A minibinder for a Microbacteriaceae transcriptional repressor

The starting design is an 89-residue minibinder that lays its third helix against a transcriptional repressor from Microbacteriaceae. All structures here are computed, and the binding outcomes are judged from them, not measured.

Target: MRLTPTRGHDRLEFGPQRFQNRRMPTLQTRTVLATLARLGHASNLELHDALVDQLPDLSLQSVHRITARLLERGQIGSVPSDGRGAILDTRPEPHDHFVCTKCGGIVDITIPPSALDAIQAQLGTHLASDGLVVRGTCAVCRTAATSPATPAAEYPPKDS

Starting binder: MYEKLYQFYQDLVEAAKKQDLKKVKEMAKKLPSVKKEFLEENGLTEMPEDAKDHVQDSIDLVLDQSNAGKKISIPEEIKEDVKKVMLEN

Predicted structure:
């Protein structure tokens, strides 16, 4: 009575051809998953736009149905929102995000445990396990704001 | 175990892509018997989730053909028959 192989032996390498073909998702579902994996984070509209060359006949409504099913089953995740449209995440496990309020860029981050402890101590309670979203201006947008190129109204360099 | 069901739906999608409306109509009328045969052959009382997903995805793509600016449209009667089969499970 011996060990069965661990899950890790079957992960990224191609398994037996029979096993790979068993209960395979449709082409459109596999393509949605692969596209989201390439993008990292995307709305349903962004996914639909990115799919147009591979699946020109797939409607936005069909994309939404596929992603909603994948999300409900934990195969993909979402960025927690403040009531805006859903942003889907190739990583299904909860984790922390930075969202740029200027460009909408989304970056995976890890909030240090000491910062989480401090927040929870201030609140007197535990934070939800679905991850934190911090908002701000990303480095690219901050650099653009501090060095504005105003072509119509050039300014001389500051003497200060 | 699932290959016969999946092949039928793949053939349905291909008929829809080719705008072969006559074939689509013929195959859509067979959907209840195809589902019944699948359940009986596999000793099941209801569709497994993976089979439902495949059916849903395939049907959505068939219906999308009529919405992608194709010159033919899937008749509303066929759309209702397809939706009814999906809702019964």
């Amino acid at each position: 009575m011996r060990l069965t192989p661990t899950r890790g032996h079957d992960r990224l390498e191609f398994g037996p051809q029979r096993f790979q073909n068993r209960r395979m998702p449709t082409l459109q579902t596999r393509t949605v998953l692969a596209t989201l994996a390439r993008l990292g984070h995307a709305s349903n509209l962004e996914l639909h736009d990115a799919l147009v060359d591979q699946l020109p006949d797939l409607s936005l409504q069909s994309v939404h149905r596929i992603t909603a099913r994948l999300l409900e089953r934990g195969q993909i995740g979402s960025v927690p929102s403040d009531g805006r449209g859903a942003i889907l995440d190739t990583r299904p496990e909860p984790h922390d995000h930075f969202v740029c309020t200027k460009c909408g860029g989304i970056v995976d981050i890890t909030i240090p445990p000491s910062a989480l402890d401090a927040i929870q101590a201030q609140l007197g309670t535990h934070l939800a396990s679905d991850g934190l979203v911090v908002r701000g201006t990303c480095a690219v947008c901050r650099t653009a704001a501090t060095s504005p190129a105003t072509p119509a109204a050039e300014y001389p360099p500051k003497d200060s | 175990m699932y290959e016969k069901l999946y092949q039928f739906y793949q053939d349905l999608v291909e008929a829809a892509k080719k705008q072969d409306l006559k074939k689509v109509k013929e195959m859509a009328k067979k959907l209840p018997s195809v589902k019944k045969e699948f359940l009986e052959e596999n000793g099941l009382t209801e569709m497994p989730e993976d089979a439902k997903d495949h059916v849903q995805d395939s049907i959505d793509l068939v219906l999308d053909q009529s919405n992608a600016g194709k010159k033919i449209s899937i008749p509303e009667e066929i759309k209702e028959d397809v939706k009814k089969v999906m809702l019964e499970n």

Residues belong to the binder unless marked as the target's. Asp53, Asp57 and Asp60 face a positive patch formed by target Arg65, Arg69 and Arg73, while Asp64 hydrogen-bonds to target Ser59 and Ser62. Each trial modifies the template, the best design so far.

1. Q: What comes of glutamate in place of both Gln56 and Asp57? Gln56 touches target Arg65; Asp57 bonds with target Thr26, Gln28, Thr29 and Arg69. A: Predicted affinity is far lower, with no reliable pose. Position 57 keeps its charge, so extra length may disrupt its hydrogen bonds, though Glu56 could also be responsible.

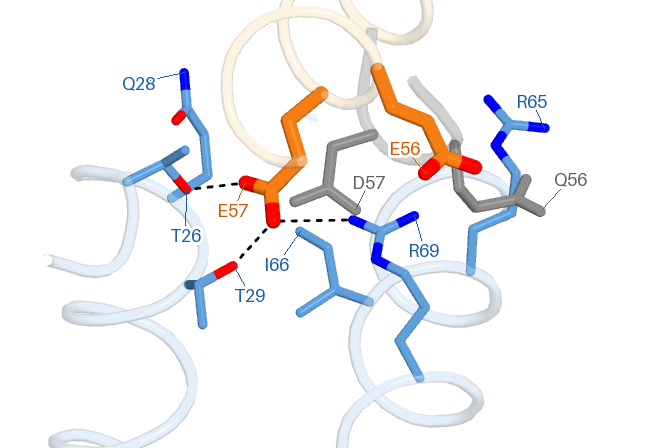
Glutamates 56 and 57 near target Thr26, Arg65 and Arg69, with old side chains gray, new ones orange and target residues blue. The close-ups each come from a single predicted structure, whose polar contacts are dashed; the text goes by what most predictions agree on, which may be fewer bonds.

2. Q: What about aspartate in place of Glu49, glycine in place of Ser66, proline in place of Ile72 and lysine in place of Glu80? Only Glu49 has a steady partner, target Arg73. A: Predicted affinity is higher, and this becomes the template. Asp49 only grazes that arginine, but Gly66 and Asn67 gain backbone hydrogen bonds with target Asp57, and Tyr6 meets target Met24. Glycine's flexibility may help the helix end settle, though its effect is not isolated.

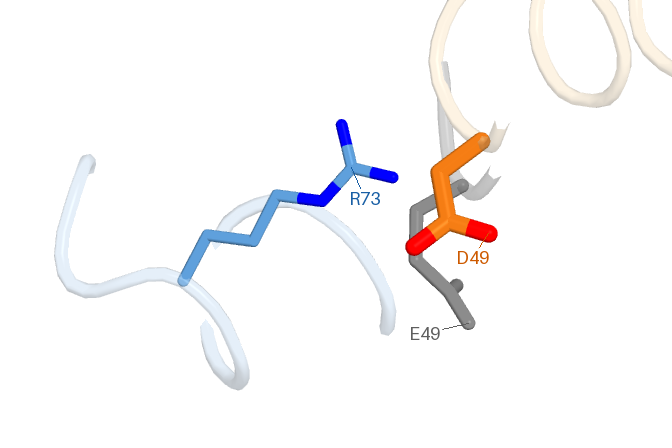
Aspartate in place of Glu49, with target Arg73.

3. Q: How does the binder fare with glutamine in place of Glu3 and glutamate in place of Asp60? Only Asp60 makes contact, pairing with target Arg65. A: Its predicted affinity is much lower, and its placement uncertain. That salt bridge may need aspartate's shorter reach.

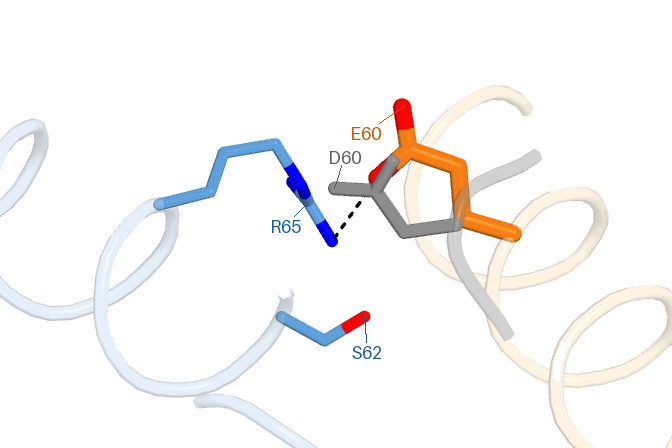
Glutamate in place of Asp60, with target Ser62 and Arg65.

4. Q: Asn67 touches target Asp57 and Ser59, and Lys71 pairs with the same aspartate. What follows from glycine in place of Asn67 and phenylalanine in place of Lys71? A: Far lower predicted affinity. Both positions disengage, the binder shifts, and packing against target Met24 and Leu58 is lost. The original pair probably steadies this end of the helix.

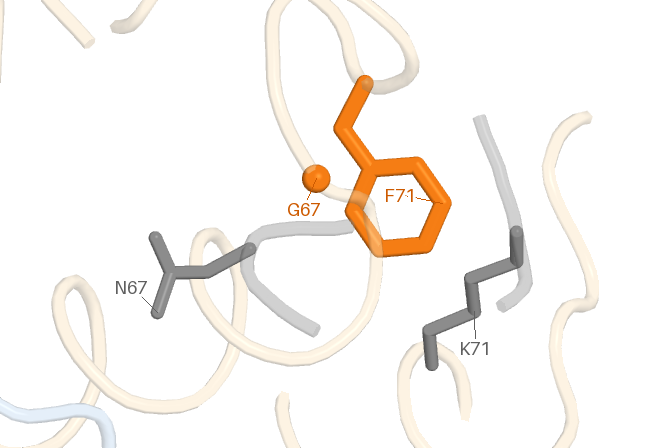
Gly67 and Phe71, with the old binder overlaid on the new pose.

5. Q: What about asparagine in place of Tyr6, tryptophan in place of Asp53, lysine in place of Asp64 and histidine in place of Gly66? Their target partners are, respectively, Met24; Arg69 and Arg73; Leu58, Ser59 and Ser62; and Asp57. A: Predicted affinity is much lower, and no dependable complex emerges. Losing two aspartates' polar bonds is a plausible cause.

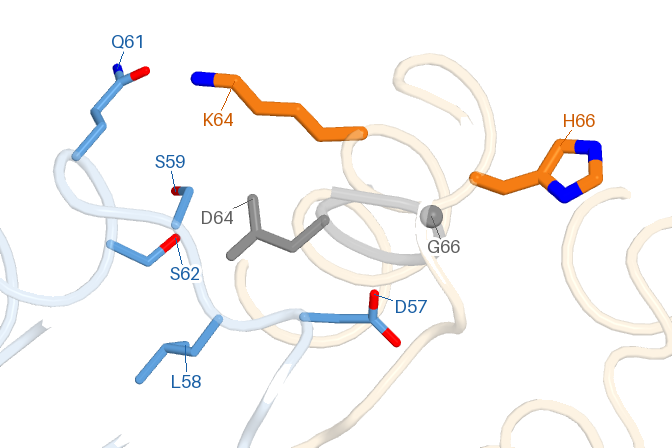
Lys64 and His66 on the earlier pose, near target Asp57, Ser59 and Ser62.

6. Q: What happens with glutamine in place of Asp50 and tyrosine in place of Asp53, Gln56 and Ala68? Asp50 touches target Arg22 and Arg23, the next two the positive patch, and Ala68 target Pro56 and Asp57. A: The variant has far lower predicted affinity and no clear pose. Lost charge pairing and added bulk may both contribute.

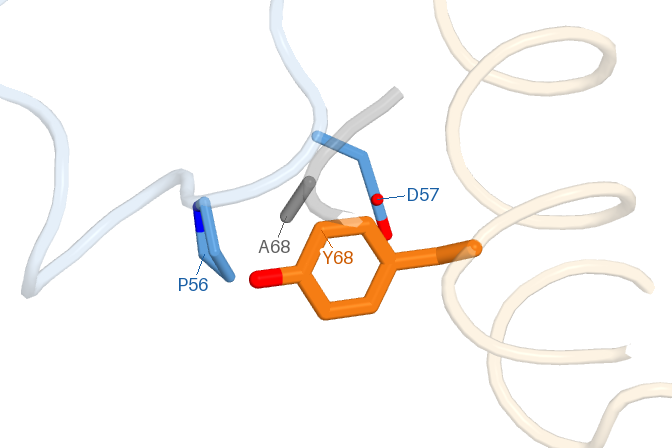
Tyr68 on the earlier pose, near target Pro56 and Asp57.

7. Q: And tyrosine in place of Gln10, aspartate in place of Pro48, arginine in place of Asp53 and lysine in place of Asn67? The first two lack steady contacts; Asp53 meets the positive patch, and Asn67 target Asp57 and Ser59. A: Predicted affinity is far lower, with docking unresolved. The target's arginines would probably repel Arg53.

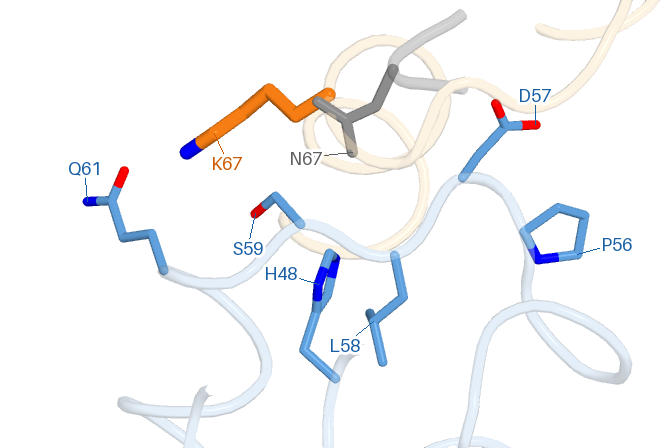
Lys67 on the earlier pose, near target Asp57 and Ser59.

8. Q: Gln10 has no steady partner, and Asp49 brushes target Arg73. What do isoleucine in place of Gln10 and glutamate in place of Asp49 do? A: Predicted affinity is about the same, so the template stays. Ile10 gains no contact, while Glu49 restores the salt bridge, which apparently adds little.

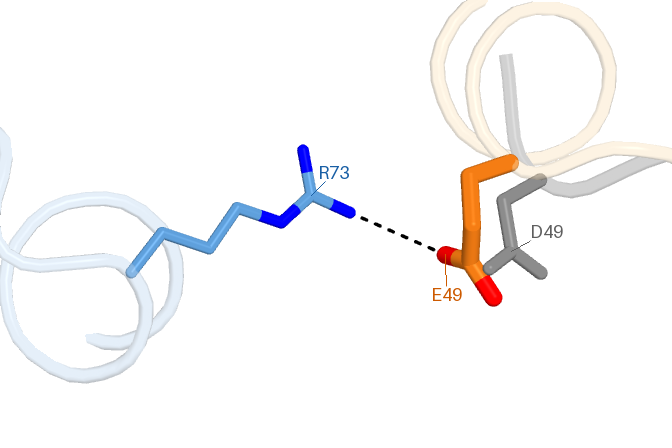
Glutamate in place of Asp49, with target Arg73.

9. Q: What about phenylalanine in place of Asp57, tyrosine in place of Asp60, asparagine in place of Asp64 and arginine in place of Asn67? Their target partners include Arg69, Arg65, Ser59 and Asp57, respectively. A: Predicted affinity is much lower, without a convincing pose. Removing three acids probably dismantles the central polar network.

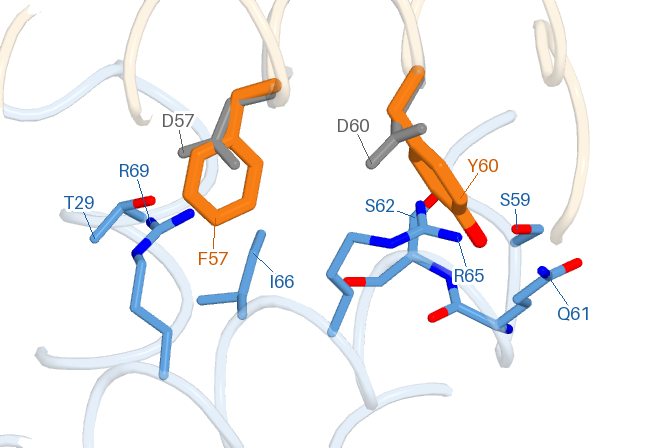
Phe57 and Tyr60 on the earlier pose, near target Arg65 and Arg69.

10. Q: Leu61 rests against target Gln28 and Leu58, and Gln65 against target Asp57. What results from valine in place of Leu61 and lysine in place of Gln65? A: Far lower predicted affinity and no trustworthy placement. Valine is shorter and less suited to helices, which may matter, but lysine's effect cannot be separated.

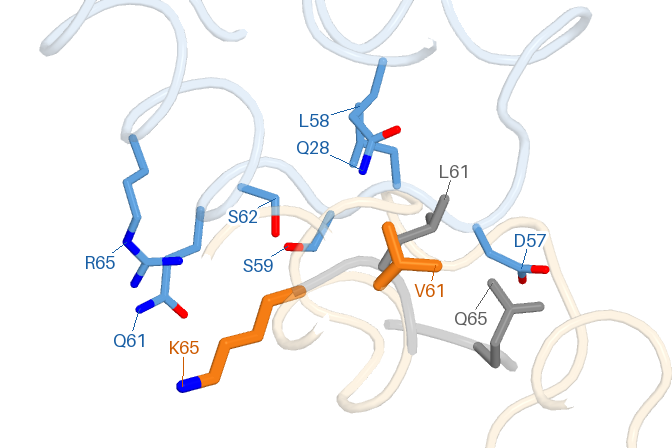
Val61 and Lys65 on the earlier pose, near target Gln28, Asp57 and Leu58.

11. Q: How about aspartate in place of Tyr2, tyrosine in place of Asp53, methionine in place of Asp57 and serine in place of Asn67? Tyr2 touches target Arg22, both aspartates target Arg69, and Asn67 target Asp57. A: Predicted affinity is much lower, and the pose is in doubt. Neutral residues at 53 and 57 cannot form salt bridges, a likely cost.

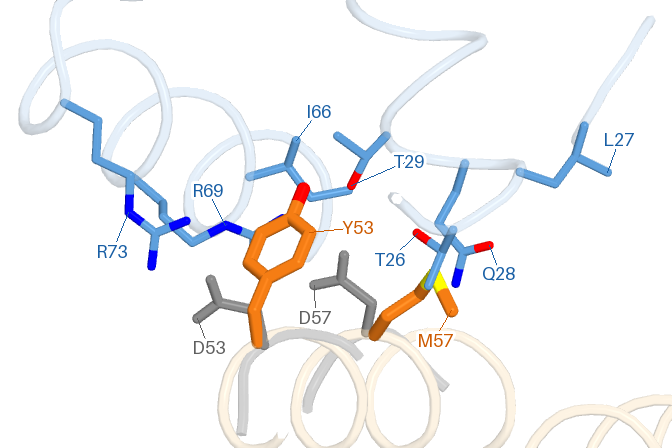
Tyr53 and Met57 on the earlier pose, near target Thr26, Arg69 and Arg73.

12. Q: What comes of aspartate in place of Tyr2, tryptophan in place of Asp53 and Asp60, and valine in place of Gly66? Tyr2 and the aspartates contact target arginines; Gly66 bonds with target Asp57. A: Predicted affinity is far lower, with no reliable docking. Bulky, uncharged rings seem poor replacements for these acids.

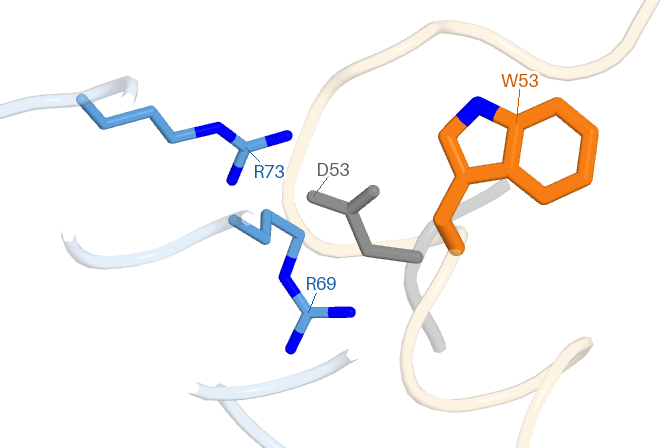
Trp53 on the earlier pose, near target Arg69 and Arg73.

13. Q: Gln56 lies against target Arg65, and Asp57 links target Thr26, Thr29 and Arg69. What about aspartate in place of Gln56 and glutamine in place of Asp57? A: Much lower predicted affinity results, and the pose is unclear. Net charge is unchanged, suggesting that the acid's location matters.

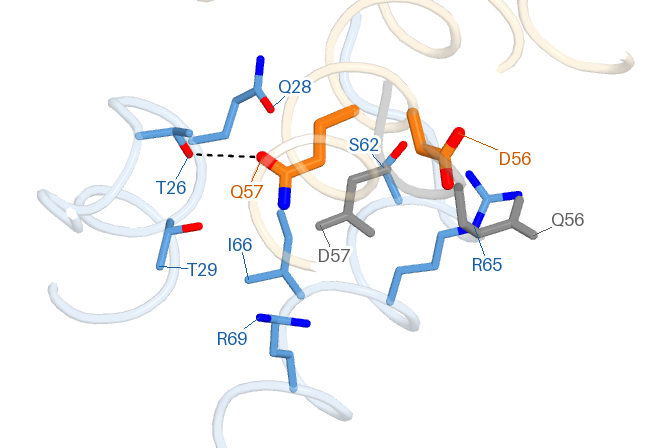
Asp56 and Gln57 near target Thr26, Arg65 and Arg69.

14. Q: And arginine in place of Glu3, phenylalanine in place of Tyr6, glutamine in place of Asp57 and asparagine in place of Leu61? Glu3 has no steady partner; the others' contacts include target Met24, Arg69 and Leu58, respectively. A: Predicted affinity is far lower, with placement unresolved. Losing Asp57 is again a suspect, alongside Leu61's packing.

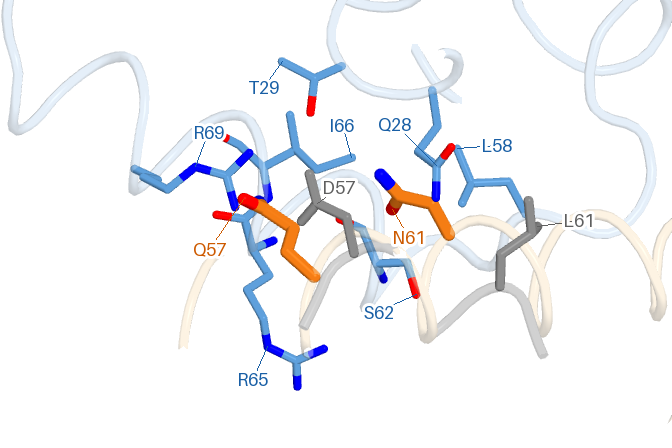
Gln57 and Asn61 on the earlier pose, near target Gln28, Leu58 and Arg69.

15. Q: What happens with glutamine in place of Asp57, a partner of target Arg69, and tyrosine in place of Gly66, a partner of target Asp57? A: Predicted affinity is much lower, and no firm pose appears. Every Gln57 variant fares alike, implicating that substitution without isolating it.

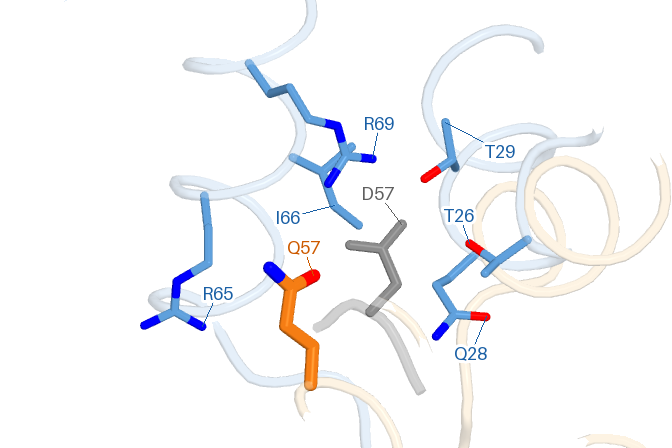
Gln57 on the earlier pose, near target Thr26, Thr29 and Arg69.

16. Q: What about glutamate in place of Lys52 and arginine in place of Lys70, when neither lysine steadily touches the target? A: Predicted affinity is higher, and both substitutions enter the template. The binder shifts, and Arg70 pairs with target Asp57. Asp50 moves from target Arg22 to target Met24, Glu77 meets target Leu27, and Tyr2 and Tyr6 lose their packing. Glu52 makes no steady contact, but its charge may suit this arginine-rich site.

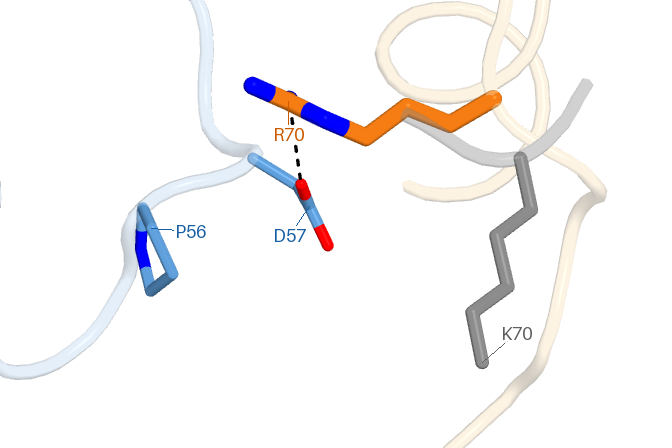
Arginine in place of Lys70 near target Pro56 and Asp57, with the old binder overlaid.

17. Q: What follows from glutamate in place of Tyr2, serine in place of Asp53 and Arg70, and valine in place of Ile78? Tyr2 is now unengaged; the others touch the positive patch, target Asp57 and target Leu27, respectively. A: Far lower predicted affinity and an uncertain pose. The serines forfeit salt bridges at both ends of the interface, a likely reason.

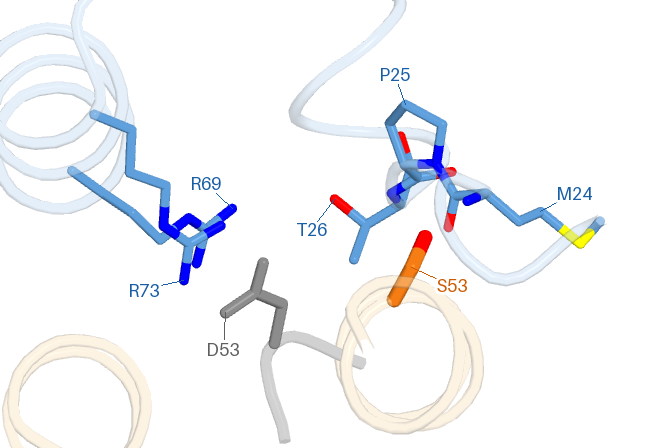
Ser53 on the earlier pose, near target Arg69 and Arg73.

18. Q: How about isoleucine in place of Leu39, glutamate in place of Asp49, lysine in place of Arg70 and glutamine in place of Lys79? Only Asp49 and Arg70 have partners, target Arg22 and Asp57 respectively. A: Predicted affinity is essentially unchanged, and the template stays. Glu49 pairs with target Arg73, and Lys70 keeps the bridge to target Asp57, suggesting either positive residue serves there.

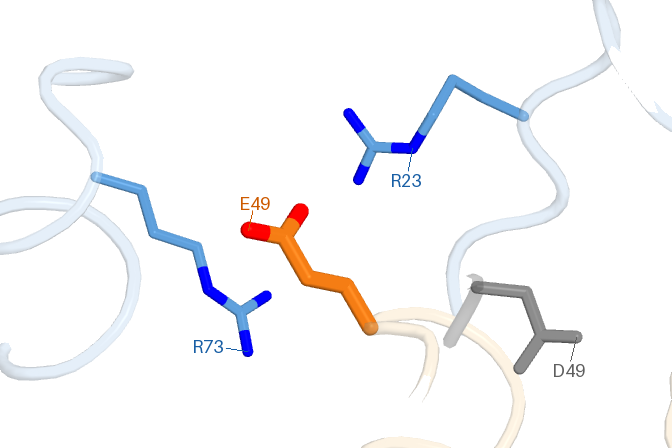
Glutamate in place of Asp49 near target Arg23 and Arg73, with the old binder overlaid.

The best design comes from trial 16 and has far higher predicted affinity than the start. It carries Asp49, Glu52, Gly66, Arg70, Pro72 and Lys80.

Final binder: MYEKLYQFYQDLVEAAKKQDLKKVKEMAKKLPSVKKEFLEENGLTEMPDDAEDHVQDSIDLVLDQGNAGRKPSIPEEIKKDVKKVMLEN

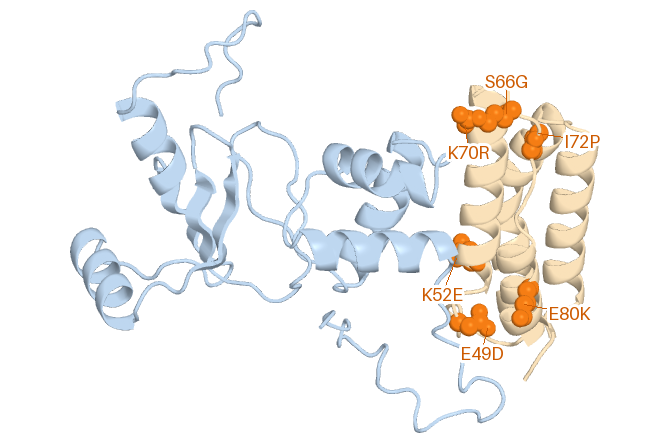
The final complex, with the target pale blue, the binder pale orange and substituted side chains as orange spheres.

The predictions favor a row of short acids on the third helix: Asp53, Asp57 and Asp60 against the target's arginines, and Asp64 against its serines. Beyond them, glycine appears to suit position 66, and arginine or lysine at 70 pairs with target Asp57. In the final pose the fourth helix contributes too: Glu77 and Asp81 pair with target Arg30, while hydrophobic Ile78 and Val85 rest on target Leu27 and Met24. Either acid works at 49.

The predictions disfavor lengthening, neutralizing or reversing the charge of the central aspartates, or replacing them with aromatic rings. Because substitutions always come in groups, the evidence is stronger for preserving this acidic row than for any single member.